# Mutating a minibinder against a DinB family protein

The target is a DinB family protein from a Chloroflexota bacterium.

Target sequence: MSSRTELLQRLDAVEERLATRASLRVTPGVLTGADPSTGEQWDAGQVWAHLAEFIPYWIEQARLVAAAGVDEPVEFGRTRTDPGRVGAIERDRHQPLTVLWSETHADIEWLRRLLESVDEGSFAARGLHPTLGIMSLERIVDEFLVGHLEEHADQLDELAGDSGTGPR

Starting binder sequence: RPTVRELIAALRRARGRPREELAIIDRAIRETDLDPEDVRAVVAELSSSKLYRAFRKRLGEGGRPELAELLMPG

The two are predicted to dock like this:
Amino acid sequence: MSSRTELLQRLDAVEERLATRASLRVTPGVLTGADPSTGEQWDAGQVWAHLAEFIPYWIEQARLVAAAGVDEPVEFGRTRTDPGRVGAIERDRHQPLTVLWSETHADIEWLRRLLESVDEGSFAARGLHPTLGIMSLERIVDEFLVGHLEEHADQLDELAGDSGTGPR
Amino acid sequence: RPTVRELIAALRRARGRPREELAIIDRAIRETDLDPEDVRAVVAELSSSKLYRAFRKRLGEGGRPELAELLMPG
């Protein structure tokens, strides 16, 4: 099974998880467990605001890296303190879930089309991330897009009380 | 006390065997005084996004939240 096929299958699965969470009520006032590195705790509004913001950002970064080819890494990306990231979460955390899910859903479709269109050889293209160093396009999509969606789907499961006996 | 070079070599030998890669990561956090450059070198050798996220989480839980923060996605 190719990396593209595996990433597309995971994307389909996480989209269904997110659609389910977008249709279900979350108990008001519930927060995620504290992040081990920052101590940060989010409510569902912050998670959805972040989902709506990061997908188009990282799609554009992935497109930048894909265009650069395999010979010279191109600078890309941001860190968690990026003002656009921080600002979007605080600005949009109170937006209606229907609005945030509509944006997230459309951006997942955009990501699907990107993954379907990228040449298999382009997955070896390289970016230079400010804190992680050199990364292949495959790893960028896996860590910042598909895997990133899966991580926040896990947070929404936790907020709904469905994470089982061990929060992650 | 393993050096970072020895750690990288071990990760390369274990590539594609996630349980072994994870055990090497746990040992590194416990036994090696990693700096940010070392963390980047380890991340470059990890075979999957799951291992990357596991490394980040274990760094935070292992008393190195400043290093874990370097690995946070934006």

Every structure and binding outcome here comes from computation, not from experiment.

## Leu70→Tyr/Leu71→Ala

With Leu70→Tyr/Leu71→Ala, is the binder predicted to become less sticky toward the target?

Prediction: Yes, far less sticky, so the starting design remains the incumbent, the best so far. Binder Leu70 rests against target Thr131 and makes a backbone hydrogen bond to it, while Leu71 meets target Leu132. The mutant cannot be placed reliably, and neither mutation can be blamed alone.

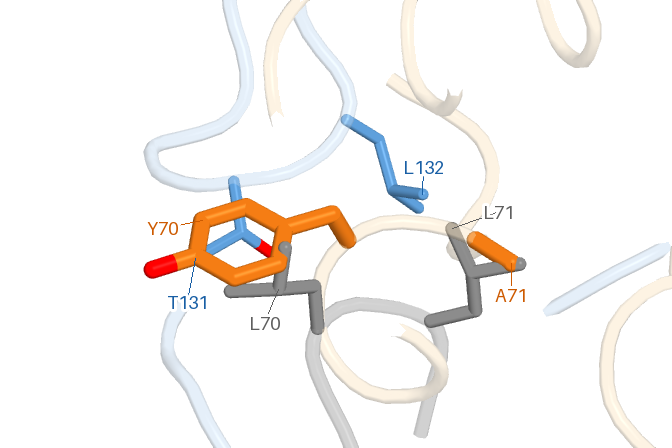
Leu70→Tyr/Leu71→Ala laid onto the earlier pose, with old side chains gray, new ones orange, and target Thr131 and Leu132 blue. These views use one predicted model apiece and draw its polar contacts as dashes; the discussion ignores those that don't recur across predictions.

## Gly74→Ile

Does Gly74→Ile impair predicted binding?

Prediction: No, it improves binding, and this mutant becomes the incumbent. The binder's terminal glycine offers only backbone hydrogen bonds, to target Trp58 and Arg78. Isoleucine keeps the latter and nestles against target Arg78, Thr79, Arg80 and Arg85. Arginine stems are partly nonpolar, which probably suits a hydrocarbon side chain.

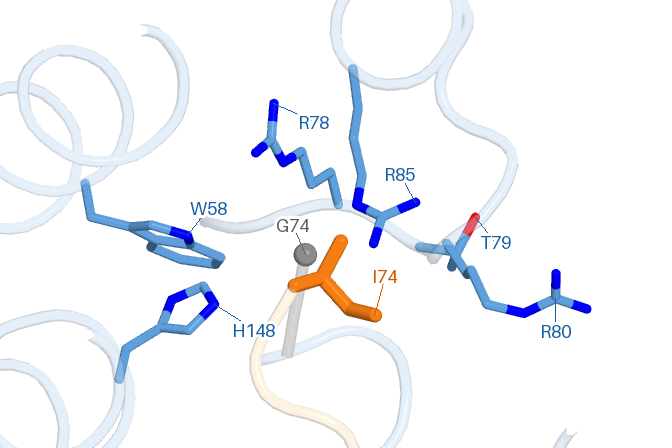
Gly74→Ile with target Trp58, Arg78, Thr79, Arg80 and Arg85.

## Ala44→Phe

Does Ala44→Phe compromise modelled binding relative to the incumbent?

Prediction: Yes, severely. Ala44, in the binder's third helix, only grazes target Arg139, and the mutant has no dependable bound arrangement. There may be no room for a ring, but that faint contact does not establish the cause.

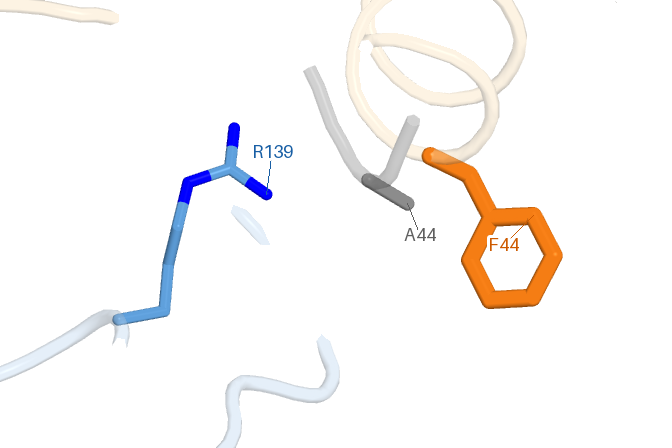
Ala44→Phe with target Arg139.

## Tyr52→Leu/Ile74→Gly

True or false: Tyr52→Leu/Ile74→Gly is expected to make a weaker binder.

Prediction: False, it makes a stronger one, and both mutations carry forward. In the binder's fourth helix, Tyr52 touches target Leu132 and Glu143, whereas leucine touches only Glu143. Gly74 gives up isoleucine's packing. Because this mutant differs from the start only at position 52, leucine earns the credit, perhaps because a smaller residue fits more easily.

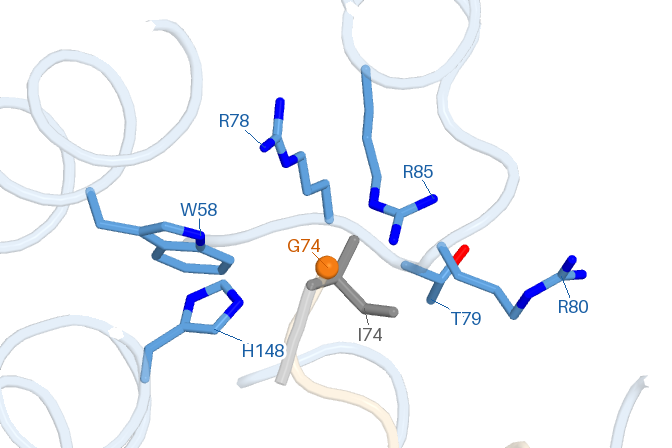
Ile74→Gly with target Arg78, Thr79, Arg80 and Arg85.

## Val43→Ser/Gly74→Ile

With Val43→Ser/Gly74→Ile, does the modelled binder become less sticky?

Prediction: No, it becomes stickier and takes over as incumbent. Binder Val43, in the third helix, only brushes target Leu132 and Arg139, while Ser43 makes a backbone hydrogen bond to Arg139. Binder Ile74 regains its packing and adds a backbone bond to target Arg85. Isoleucine has helped before, so serine's own share is uncertain.

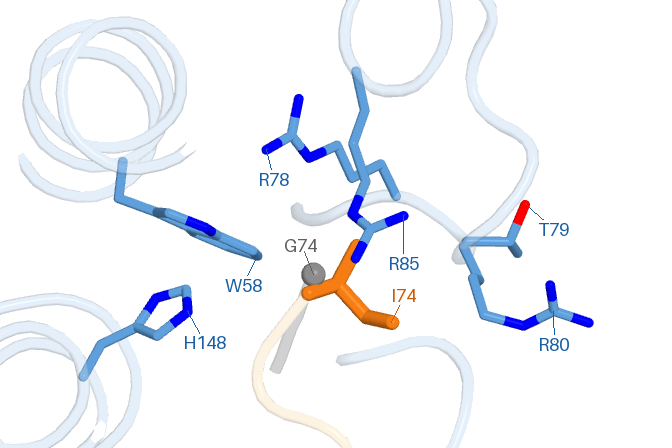
Gly74→Ile with target Arg78, Thr79, Arg80 and Arg85.

## Leu52→Ser

Is Leu52→Ser expected to impair binding to the target?

Prediction: No, it improves binding, and serine is kept. Leucine merely leans against target Glu143, whereas serine hydrogen-bonds to both Glu143 and Arg139. A small hydroxyl group can donate and accept hydrogen bonds, which plausibly suits these oppositely charged neighbors.

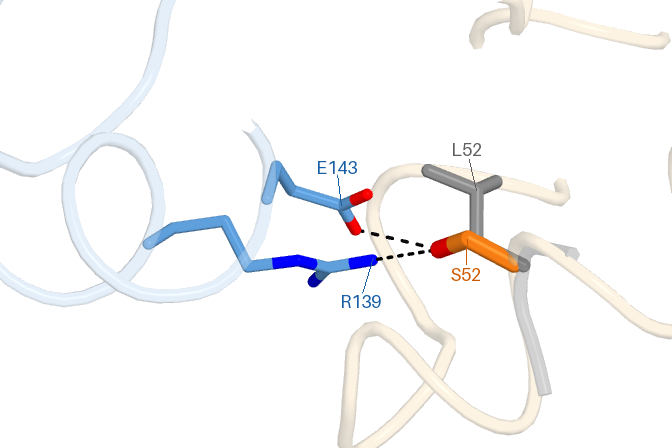
Leu52→Ser with target Arg139 and Glu143.

## Arg40→Tyr

Does Arg40→Tyr compromise computed binding relative to the incumbent?

Prediction: Yes, greatly. From the binder's third helix, Arg40 hydrogen-bonds to the backbone of target Thr131 and lies against Leu132. Tyrosine touches both but lacks the bond. Backbone bonds from the binder's fifth helix to target Ser37 and Thr131 also disappear, suggesting that the ring disturbs the wider fit.

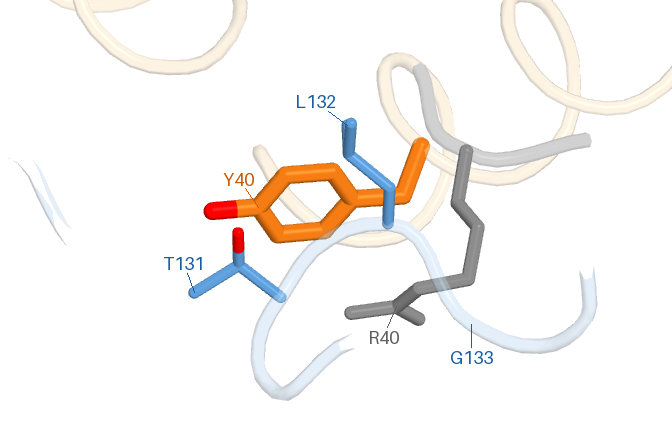
Arg40→Tyr with target Thr131, Leu132 and Gly133.

## Ala68→Gln/Ile74→Gln

True or false: Ala68→Gln/Ile74→Gln weakens predicted binding.

Prediction: True, it becomes far weaker. Ala68, in the binder's fifth helix, sits against target Ser37 with a backbone hydrogen bond, and Ile74 lies among the target's arginines. No trustworthy placement emerges for the mutant. Crowding at 68 or lost nonpolar packing at 74 could be responsible.

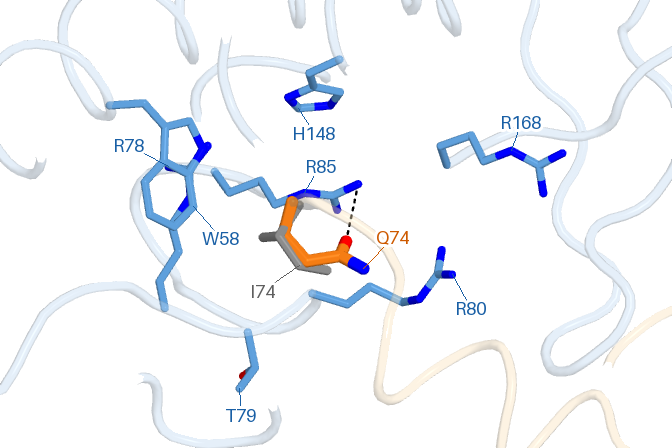
Ile74→Gln with target Arg78, Thr79, Arg80 and Arg85.

## Leu46→Asp

With Leu46→Asp, is the binder expected to become less sticky?

Prediction: Yes, much less sticky. Leu46, in a binder loop, makes a backbone hydrogen bond to target Arg139. Aspartate might seem a natural partner for arginine, yet the mutant's position on the target is uncertain. A backbone contact alone does not explain the loss.

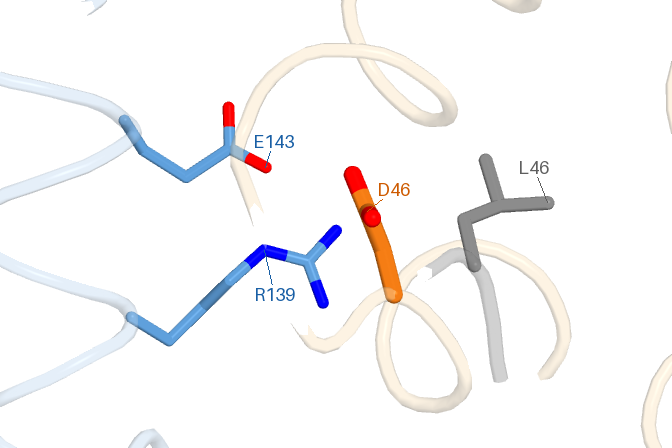
Leu46→Asp laid onto the earlier pose, with target Arg139 and Glu143.

## Arg40→Asn

Does Arg40→Asn impair modelled binding?

Prediction: No, binding is left about intact, and the incumbent keeps Arg40. Asparagine preserves both the hydrogen bond to target Thr131's backbone and the contact with Leu132, although bonds around target Arg139 rearrange. Donating that hydrogen bond seems to matter more than positive charge.

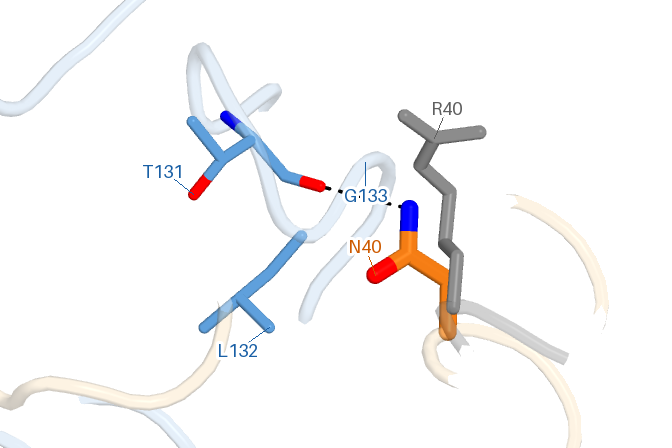
Arg40→Asn with target Thr131, Leu132 and Gly133.

## Ser48→Asp/Met72→Trp

Does Ser48→Asp/Met72→Trp compromise predicted binding relative to the incumbent?

Prediction: Yes, by a wide margin. Both positions lie in binder loops, and residue 48 only skims the target before and after. Flexible Met72 fits against target Ser37, Thr38 and Arg80, while tryptophan meets Asp35 and Arg80. Binder Arg56 and Ala68 lose their hydrogen bonds to target Ser37. The bulky ring is a plausible cause, but it is not tested alone.

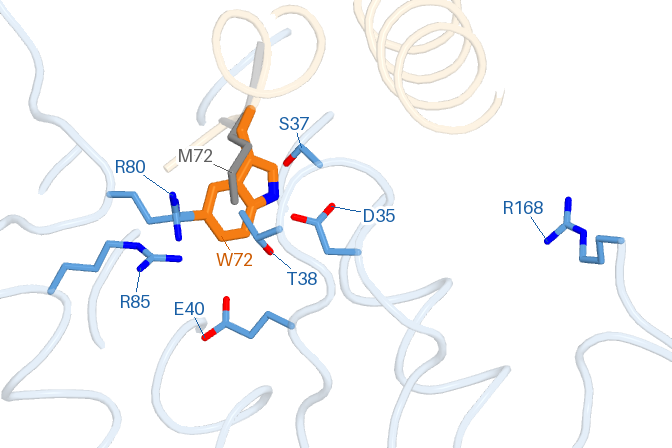
Met72→Trp with target Asp35, Ser37, Thr38 and Arg80.

## Ile74→Lys

True or false: Ile74→Lys is computed to make a weaker binder.

Prediction: True, it becomes weaker. Lysine retains the backbone bonds to target Arg78 and Arg85 but loses the packing against Arg78, and hydrogen bonds to target Ser37 vanish elsewhere. A positive charge is probably unwelcome among these arginines.

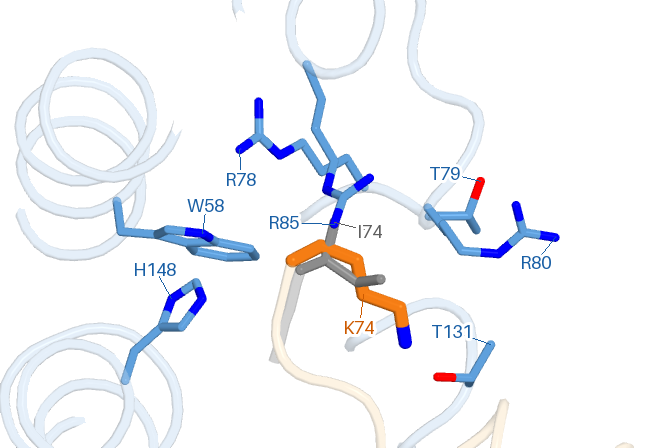
Ile74→Lys with target Arg78, Thr79, Arg80 and Arg85.

## Ser52→Asp/Arg53→Leu

With Ser52→Asp/Arg53→Leu, is the binder predicted to become less sticky?

Prediction: Yes, far less sticky. Binder Ser52 hydrogen-bonds to target Arg139 and Glu143, while binder Arg53 bonds to the backbone of target Gly147 and lies along Glu151. The mutant cannot be positioned with confidence. Adding a negative charge and removing a positive one likely suits this acidic stretch poorly, though the effects cannot be separated.

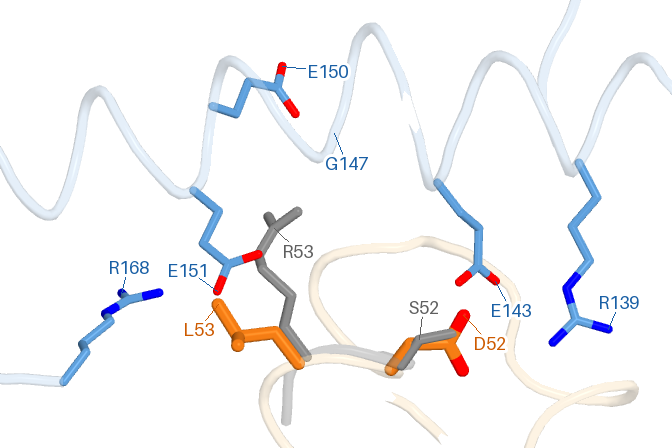
Ser52→Asp/Arg53→Leu with target Arg139, Glu143, Gly147 and Glu151.

## Ser48→Lys/Ser49→Phe

Does Ser48→Lys/Ser49→Phe impair computed binding?

Prediction: Yes, binding is impaired. Ser49, in the binder's fourth helix, hydrogen-bonds to target Arg10 and Asp142, while binder Ser48 is peripheral. Neither replacement holds a consistent contact, and binder Lys50 ends up near the like-charged target Arg10. Losing Ser49's hydroxyl may matter most, but the pair leaves that unproven.

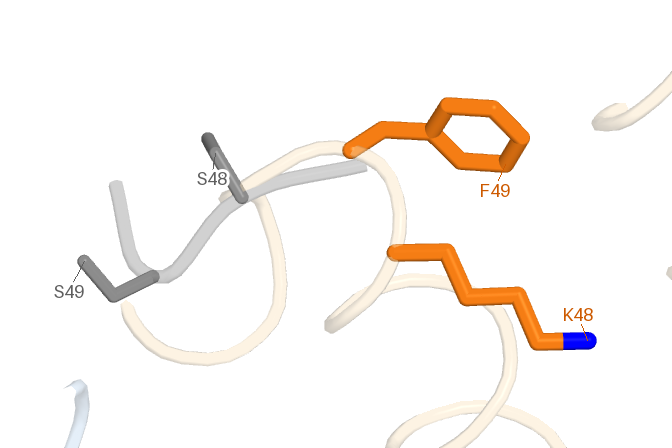
Ser48→Lys/Ser49→Phe with the old binder laid onto the new pose and no target residue near enough to draw.

## Glu69→Lys/Pro73→Ala

Is Glu69→Lys/Pro73→Ala expected to compromise binding relative to the incumbent?

Prediction: Yes, heavily. Glu69, in the binder's fifth helix, forms a salt bridge with target Arg80, and lysine puts a like charge there instead. In the binder's tail, Pro73 touches target His148, while alanine touches Phe144 too. Repulsion is a reasonable explanation, although losing proline's rigidity may contribute.

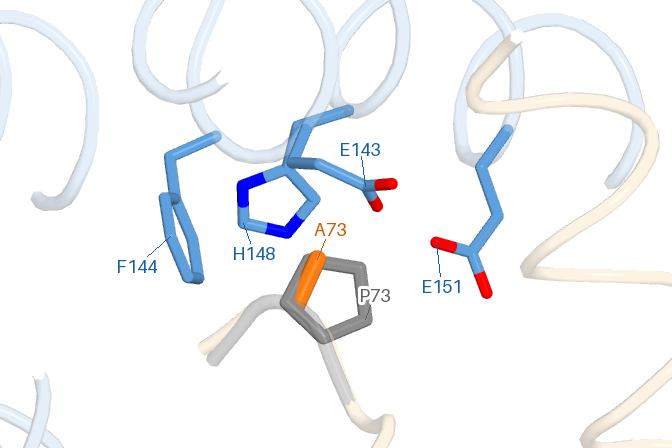
Pro73→Ala with target Phe144 and His148.

## Arg40→Phe/Lys57→Val

True or false: Arg40→Phe/Lys57→Val weakens modelled binding.

Prediction: True, it becomes much weaker. Phenylalanine contacts target Thr131 and Leu132 but cannot supply arginine's hydrogen bond. Binder residue 57, in the fourth helix, hardly reaches target Pro36 in either form. The resemblance to Arg40→Tyr points toward the ring without clearing valine.

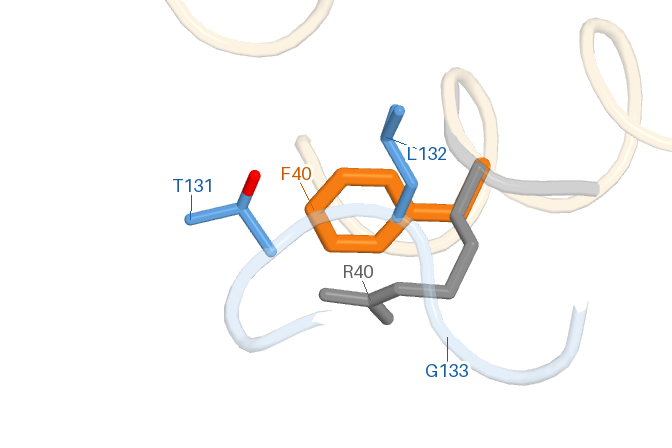
Arg40→Phe with target Thr131, Leu132 and Gly133.

## Val43→Ser/Tyr52→Ser/Gly74→Ile

The best design overall is the incumbent established by Leu52→Ser. It differs from the start by Val43→Ser/Tyr52→Ser/Gly74→Ile and is predicted to bind far better, with a confidently modelled interface.

Final binder sequence: RPTVRELIAALRRARGRPREELAIIDRAIRETDLDPEDVRAVSAELSSSKLSRAFRKRLGEGGRPELAELLMPI

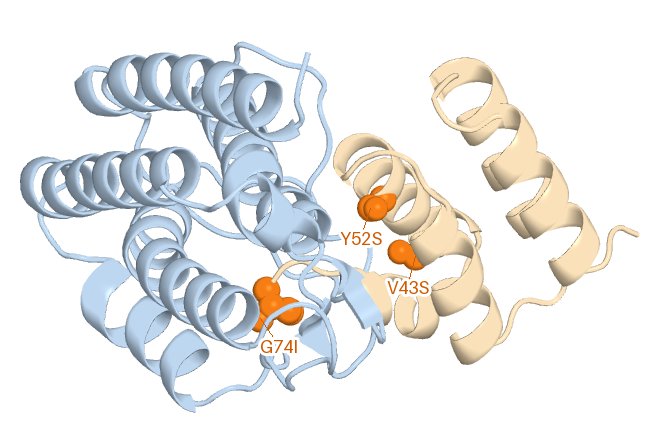
The final complex, with the target pale blue, the binder pale orange and side chains that differ from the start as orange spheres.

## What this target wants from a binder

The predictions favor small, neutral hydrogen-bonding residues facing target Arg139, Asp142 and Glu143. The clearest case is binder Ser52, with less direct support for Ser49 and Ser43. At binder position 74 they favor nonpolar isoleucine against target Arg78, Thr79, Arg80 and Arg85. Binder position 40 does best with a donor to target Thr131's backbone, either arginine or asparagine.

The modelled interface also rests on binder Arg53 and Arg56 near target Glu151, binder Glu69 paired with target Arg80, and packing by binder Ala68, Leu70 and Met72. Keeping these looks prudent, though Arg56 is never mutated and the others change only in pairs.

The predictions disfavor aromatic rings at binder positions 40 and 44, aspartate at 46 and lysine at 74. More tentatively, they argue against extra bulk at 49, 68, 70 and 72, and against charges that match nearby target residues, as with aspartate at 52 or lysine at 69.